Reshaping a nanobody against a bacterial IIB subunit

The surface this nanobody covers is made of two helices and a loop, where charged and polar side chains border a hydrophobic patch. It belongs to the lactose/cellobiose-specific IIB subunit of the phosphotransferase system from Anaerofustis. Nothing here has been measured: all structures and effects on binding are computed predictions.

The target sequence: MITVLVVCGSGVATSTLASEKLKSLCKDENIEIDTYQCKTSDAKARKKMIDPDIIVTTTNMNEEFDIPVINGKALISEVGIKEFKLEFFEAMVKLLGSKSSSVQNG

The starting nanobody: AVQLQASGGGFVQPGGSLRLSCAASGFTFSTVMMGWFRQAPGKEREFVSYILPNSGVTYYADSVKGRFTISRDNSKNTVYLQMNSLRAEDTATYYCAKLATGRVGITVEEYDYWGQGTQVTVSS

Structure prediction before any mutation:
Amino acid sequence: MITVLVVCGSGVATSTLASEKLKSLCKDENIEIDTYQCKTSDAKARKKMIDPDIIVTTTNMNEEFDIPVINGKALISEVGIKEFKLEFFEAMVKLLGSKSSSVQNG
Amino acid sequence: AVQLQASGGGFVQPGGSLRLSCAASGFTFSTVMMGWFRQAPGKEREFVSYILPNSGVTYYADSVKGRFTISRDNSKNTVYLQMNSLRAEDTATYYCAKLATGRVGITVEEYDYWGQGTQVTVSS
Repeated sequence: MITVLVVCGSGVATSTLASEKLKSLCKDENIEIDTYQCKTSDAKARKKMIDPDIIVTTTNMNEEFDIPVINGKALISEVGIKEFKLEFFEAMVKLLGSKSSSVQNG
Repeated sequence: AVQLQASGGGFVQPGGSLRLSCAASGFTFSTVMMGWFRQAPGKEREFVSYILPNSGVTYYADSVKGRFTISRDNSKNTVYLQMNSLRAEDTATYYCAKLATGRVGITVEEYDYWGQGTQVTVSS
């Protein structure tokens, strides 16, 4: 099960909308995910606490993370949603593959 | 009963092209993620590409990115693999596979049904 931390700057409605849209996009592909939400200021602490696989953010974040951080503004605006889907699903499958893929030896 | 029938393999020179097809039956094709894998003699079966059922989002192994294109036609219950700029290292039996419901992944264990494969041979 992939766990996603959804980060928004302000507006509780924005974070809820983004999270629900993301779950809906995954459901359309018959994929289940867990989502958690937080403000930008809480992202570092929540990442450590939850240990998510992917961060999706609707705001600009200056912090660096050791997991994929994907711009999810399209979840709110619906502009560029096709491009978001490509980036998000590519990251999701790549993570699962790295955990159990048959990696070629050197 | 789920059935996957891969075809379109053959012999081709380096730099050539082939198009593989995989006809599916026995399940609701339009709701299922489909993938291609390949296996060269003496090697493990390795991931090549997948395609999501609704959005059509694709993913490729690094070794084939930019040269291979996966596509699907839900009206024909068929998934395709267009292989361009073929190299000797692409020689393998190519298998189409159906992802287990609710899964996402690129490992053999994530796919619950497999076709019998079609041979692709790239030689000068």

Residues are numbered sequentially along each chain, without an antibody scheme. At the start, the binder's CDR2 lies across target D28 and E29 on one helix and L86, F89, V93 and K94 on the other, while CDR3 reaches target I31, L96, G97 and S100. Each candidate is made from the template, meaning the best design so far, and compared with it. Replacements are always in the binder.

The first candidate combines N54I in CDR2 with G105P in CDR3. N54 rests against target D28 and makes a backbone hydrogen bond to E29, while G105 grazes target L96. With these replacements, binding would probably be greatly improved. I54 keeps the bond and adds packing against target E29, and P105 settles on target L96. The pose shifts, bringing binder M33 and L52 onto target I31 and binder V57 onto target V93, while binder V104 leaves target I31 and L96. The rearranged hydrophobic packing may explain the gain, though neither replacement can be credited alone. Both enter the template.

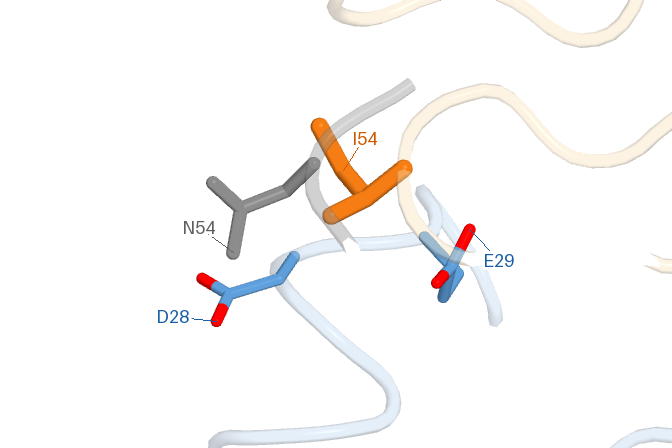
N54I beside target D28 and E29, with the old side chain gray, the new one orange and target residues blue. The close-ups each come from a single predicted structure, whose polar contacts are dashed; the description keeps to bonds found in a majority of the models.

Next is L99G, at a CDR3 position with no steady target contact. It probably impairs binding severely. No reliable bound arrangement emerges, so contacts cannot explain the result, although the loop in this particular template may depend on leucine for support. The template stays as it is.

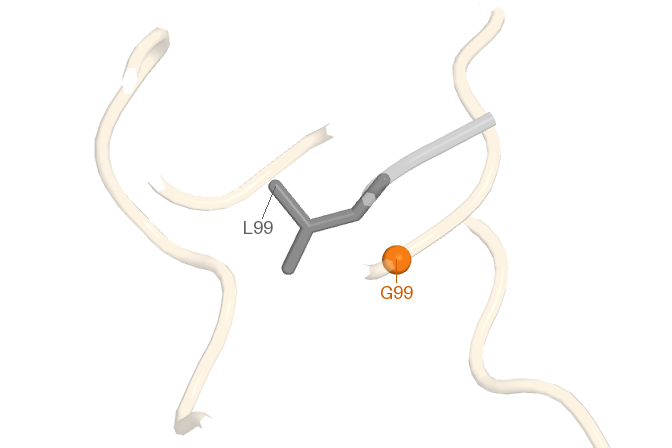
L99G, with no target residue close enough to draw.

G102K and T107S also lie in CDR3, where G102 brushes target N30 and T107 now has no regular partner. Predicted affinity is essentially unaltered. K102 only skims target N30 and E32, and S107 stays unengaged, suggesting that the added charge finds no firm salt bridge. Neither is kept.

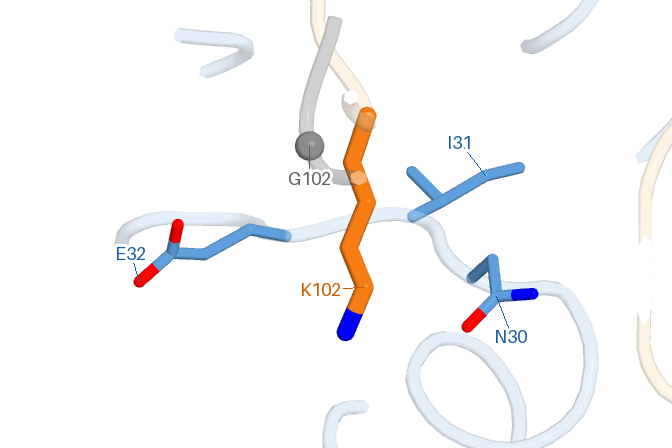
G102K near target N30, I31 and E32.

In CDR1, V32A comes with M33T. V32 has no lasting contact, and M33 lies against target I31. The expected effect on binding is favorable. A32 lightly touches target N30 and T33 hydrogen-bonds to it, although binder Y50 loses a hydrogen bond to the backbone of target V93. A short side chain with a hydroxyl plausibly suits the asparagine's amide. Both replacements are carried forward.

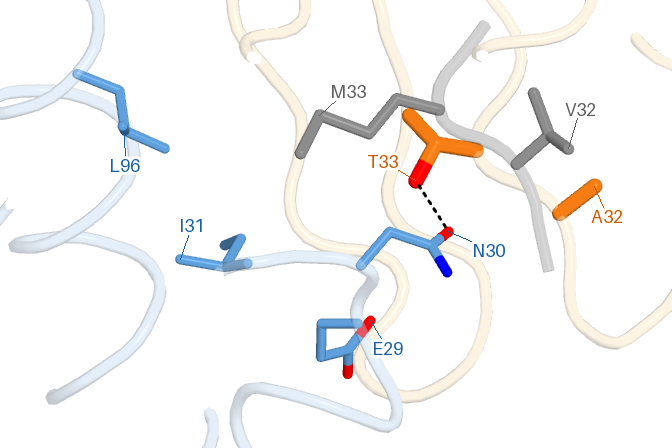
V32A and M33T with target E29, N30, I31 and L96.

P53R and I106N replace a CDR2 proline resting on target E29 and a CDR3 isoleucine now resting on target S100. They yield a binder predicted to grip far less firmly than the template. It cannot be placed on the target with confidence. Losing proline's rigidity or isoleucine's packing could be responsible, and the pair is dropped.

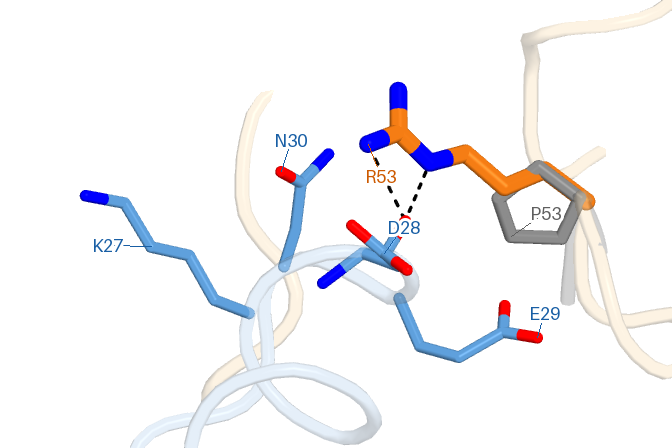
P53R with target K27, D28, E29 and N30.

The next candidate carries I54L and V108P. I54 contacts target D28 and E29, while V108 in CDR3 has no steady partner. If these replacements were made, binding would probably be about the same. L54 reproduces the packing and the backbone hydrogen bond, as might be expected of so similar a side chain, and P108 gains nothing. The template is unchanged.

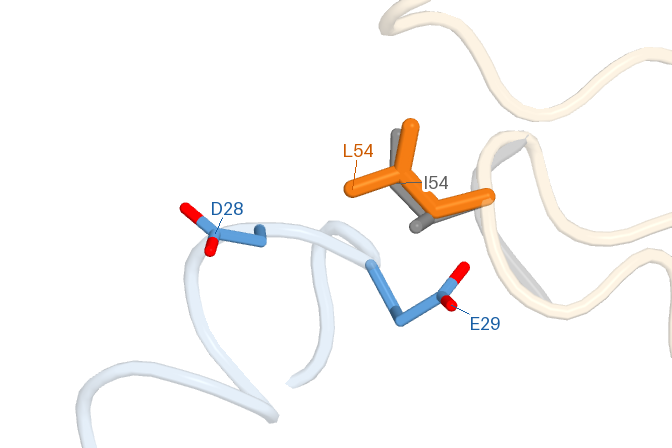
I54L beside target D28 and E29.

A32V restores valine where alanine grazes target N30, and Y59H replaces a CDR2 tyrosine lying on target V93 and G97. Together they probably impair binding. V32 still grazes N30, but binder T33 loses its hydrogen bond to that residue, and H59 reaches only V93. The bulkier valine may disturb its neighbor, or the smaller ring may cover the helix less well. Neither is adopted.

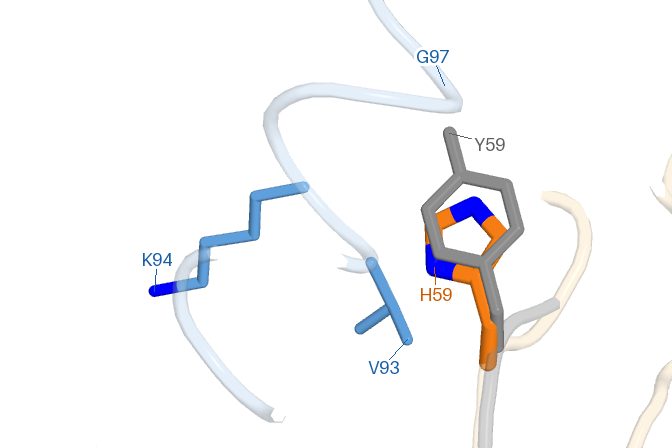
Y59H with target V93, K94 and G97.

S55P is paired with I106L. S55 in CDR2 hydrogen-bonds to target E29 through both backbone and side chain, and I106 leans on target S100. Modelled affinity is badly compromised, with no dependable pose. Proline has neither a backbone NH nor a hydroxyl to offer the glutamate, which is a likely cause, though I106L may contribute. The template keeps S55 and I106.

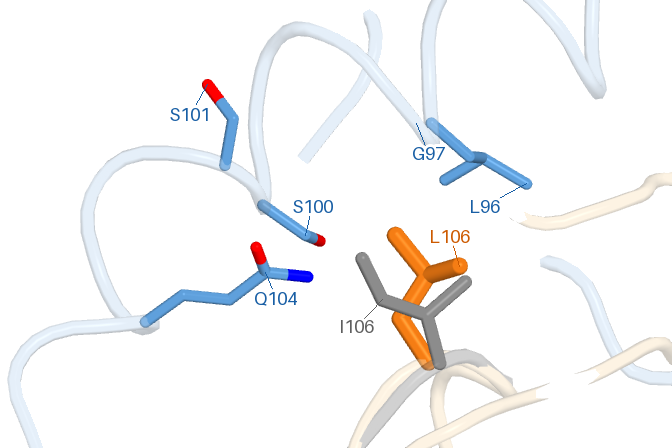
I106L laid onto the template's pose, near target L96, G97, S100, S101 and Q104.

Another candidate joins L99G to G102H, at CDR3 positions that now both brush target N30. The computed effect is favorable for binding. G99 has no steady contact, but H102 packs against target E32 and forms a backbone-to-backbone hydrogen bond with N30. Since L99G alone fares so poorly in an earlier template, its effect seems to depend on context, whether the histidine, the altered CDR1 or both. This candidate becomes the template.

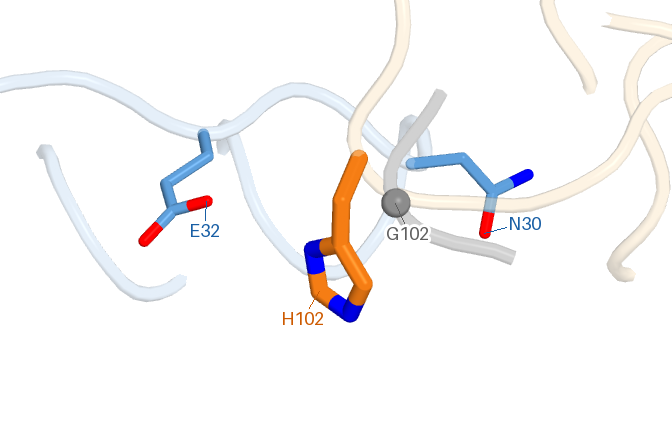
G102H beside target N30 and E32.

P105G, by itself, returns glycine to a position where proline now only skims target L96. It yields a binder expected to hold the target more firmly. G105 has no regular contact, but its neighbors rearrange: H102 gains packing on target K27, R103 takes over from H102 the backbone bond with target N30, and V104 also settles against N30. Glycine's flexibility probably lets CDR3 fit the target loop more closely. The replacement is kept.

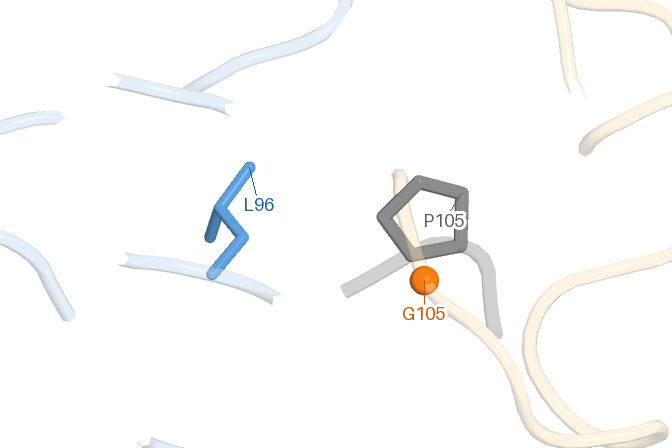
P105G near target L96.

T31N and I54N come next. T31 in CDR1 makes a backbone hydrogen bond to target N30, while I54 makes one to target E29 and packs against D28 and E29. With both replaced, binding would probably be largely untouched. The backbone bonds survive, and N54 trades packing on E29 for a hydrogen bond to target K85, perhaps an even exchange. Isoleucine therefore looks dispensable in this setting, but the template stays the same.

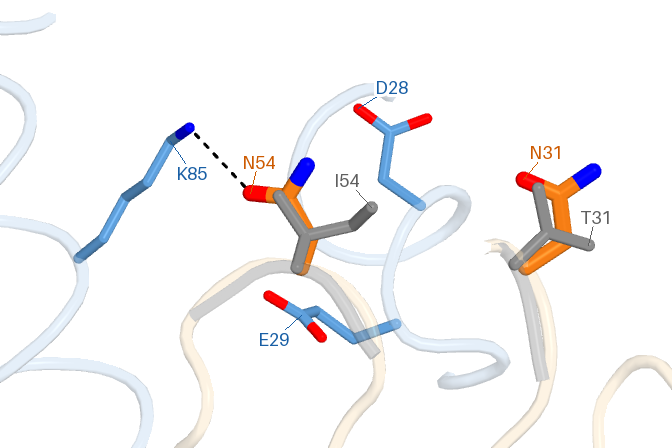
I54N and T31N, with target D28, E29 and K85.

Y50F removes the hydroxyl from a CDR2 ring sitting on target V93, and T101N changes a CDR3 residue that grazes target N30. They probably make little difference to binding. Both contacts persist, and binder Y59 gains packing against target K94. The ring at position 50 appears to be enough in this template. Neither replacement is carried forward.

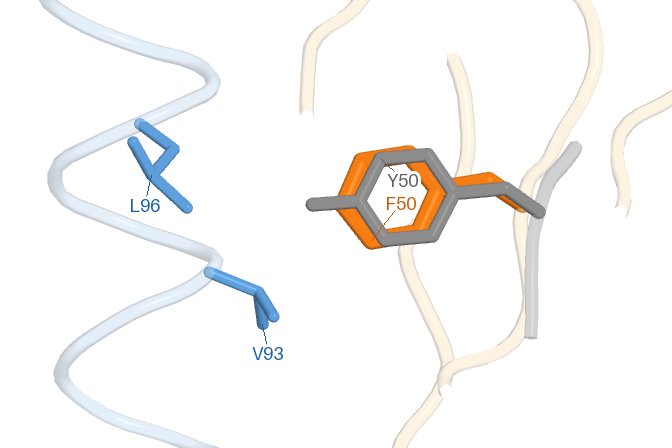
Y50F with target V93 and L96.

V57W and I106Y introduce large aromatic side chains. V57 in CDR2 nestles among target L86, F89, E90 and V93, and I106 touches target S100. Predicted affinity falls sharply. W57 hydrogen-bonds to the backbone of L86 and keeps the other packing except that on V93. Y106 swaps its packing for hydrogen bonding to the backbone of target K99 and S100, and binder S55 gains contact with target F89. The new bonds may not repay the loss of a snug aliphatic fit, and both replacements are discarded.

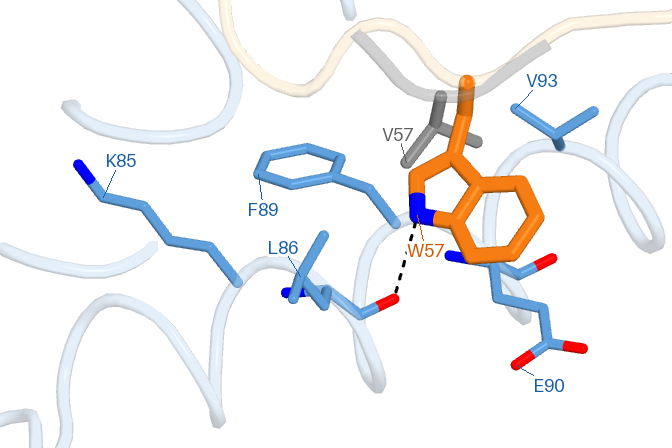
V57W among target K85, L86, F89, E90 and V93.

L52H alters a CDR2 leucine that touches target E29, I31, F89 and V93, spanning both helices and the loop. The modelled effect on binding is strongly unfavorable, and no convincing complex emerges. A flat, polar histidine is probably a poor match for this mostly hydrophobic center. L52 stays.

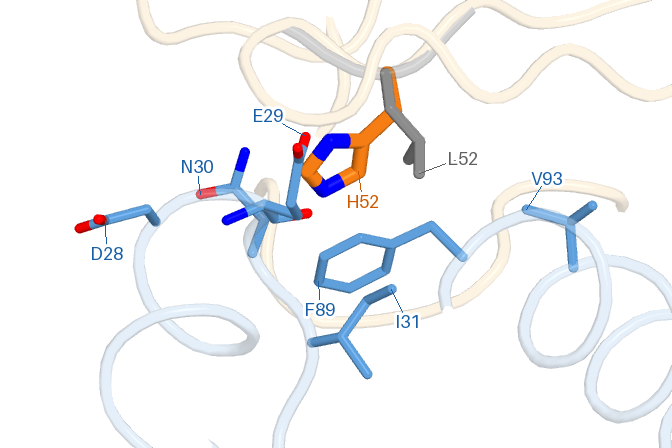
L52H laid onto the template's pose, with target D28 through I31, F89 and V93.

S55R and V57I change the serine bonded to target E29 and the valine lying along the helix from target L86 to V93. The resulting binder is predicted to grip much less firmly, and its position on the target is uncertain. Arginine could complement glutamate in charge, but it may be too long to reproduce serine's close bonding, and isoleucine may add crowding. The template is retained.

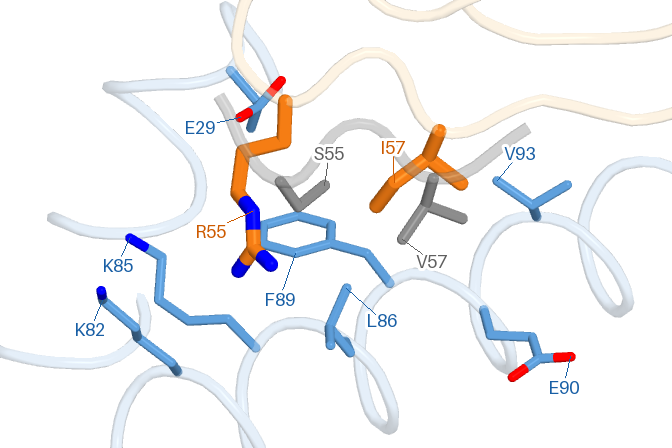
S55R and V57I with target residues including E29, L86, F89, E90 and V93.

P53N and S55P move a proline along CDR2, replacing one residue that packs against target E29 and another that hydrogen-bonds to it. If both were made, binding would probably be severely compromised. There is no trustworthy pose to inspect, but the pair could both reshape the turn and remove its donors to the glutamate. Neither is kept.

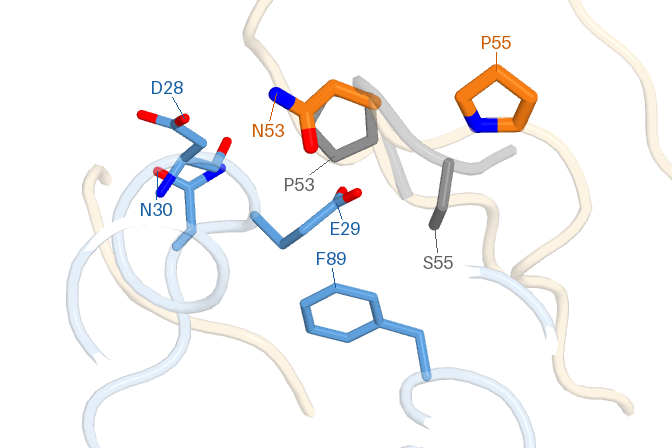
P53N and S55P laid onto the template's pose, near target D28, E29, N30 and F89.

L52H is then combined with I54Y. L52 bridges target E29, I31, F89 and V93, and I54 lies over target D28 and E29. The pair probably weakens binding greatly, leaving no well-defined complex. L52H alone has a similar result, so this says little about tyrosine at position 54. The template does not change.

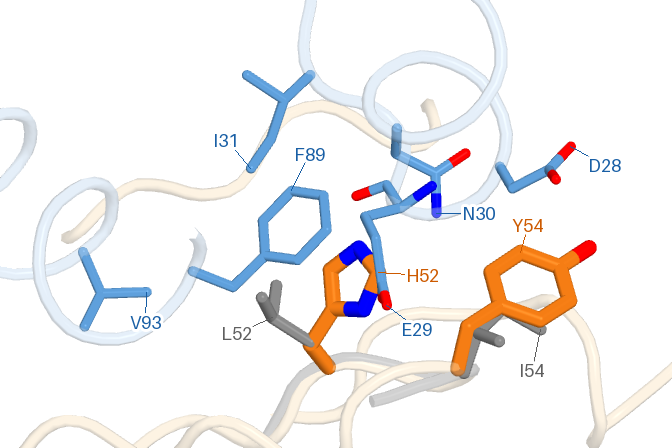
L52H and I54Y laid onto the template's pose, with target D28 through I31, F89 and V93.

Y50P replaces the ring that rests on target V93. Its expected effect on binding is highly unfavorable, and the binder has no reliable placement. Unlike phenylalanine, proline gives up the aromatic surface, and it may also distort the strand leading into the CDR2 turn. Y50 is retained.

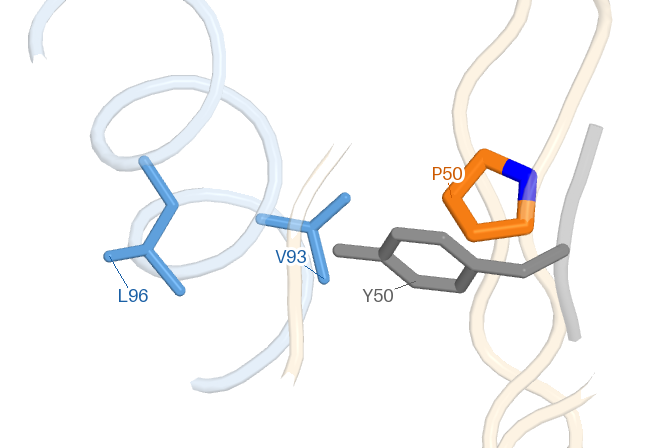
Y50P near target V93 and L96.

The best design overall is the template established by P105G. It differs from the start by V32A, M33T, N54I, L99G and G102H, and it is predicted to bind far better, with a confidently modelled interface.

Its sequence: AVQLQASGGGFVQPGGSLRLSCAASGFTFSTATMGWFRQAPGKEREFVSYILPISGVTYYADSVKGRFTISRDNSKNTVYLQMNSLRAEDTATYYCAKGATHRVGITVEEYDYWGQGTQVTVSS

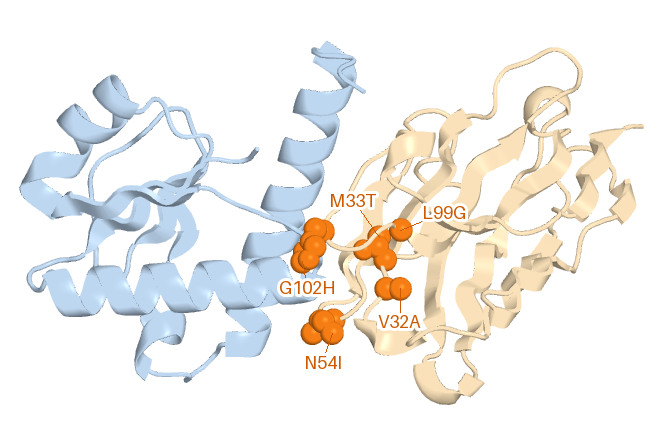
The final complex, with the target pale blue, the binder pale orange and side chains that differ from the start as orange spheres.

On this target, the predictions favor a CDR2 that covers the hydrophobic patch around target F89 and V93 while holding target E29. For the patch, that means leucine at binder position 52, a compact valine at 57 and an aromatic ring at 50, with tyrosine the safer choice at 59. For the glutamate, it means proline at 53 and serine at 55, though the evidence for these, as for 57 and 59, comes from paired replacements. Position 54 is more forgiving, keeping its backbone bond with isoleucine, leucine or asparagine.

Around target N30, the predictions favor hydrogen bonds and room to form them: small alanine at binder position 32, threonine at 33, and backbone bonds from 31 and 103. The preferred CDR3 has histidine at 102 against target K27 and E32, aliphatic packing from 104 and 106, and flexible glycine at 105. Glycine at 99 is supported only alongside H102 and the revised CDR1.

They argue against histidine at binder position 52, proline at 50 or 55, arginine at 53 or 55, and large aromatics at 57 and 106 together. They also favor rechecking earlier choices as the template changes, since proline at 105 arrives with a large predicted gain and is later better replaced.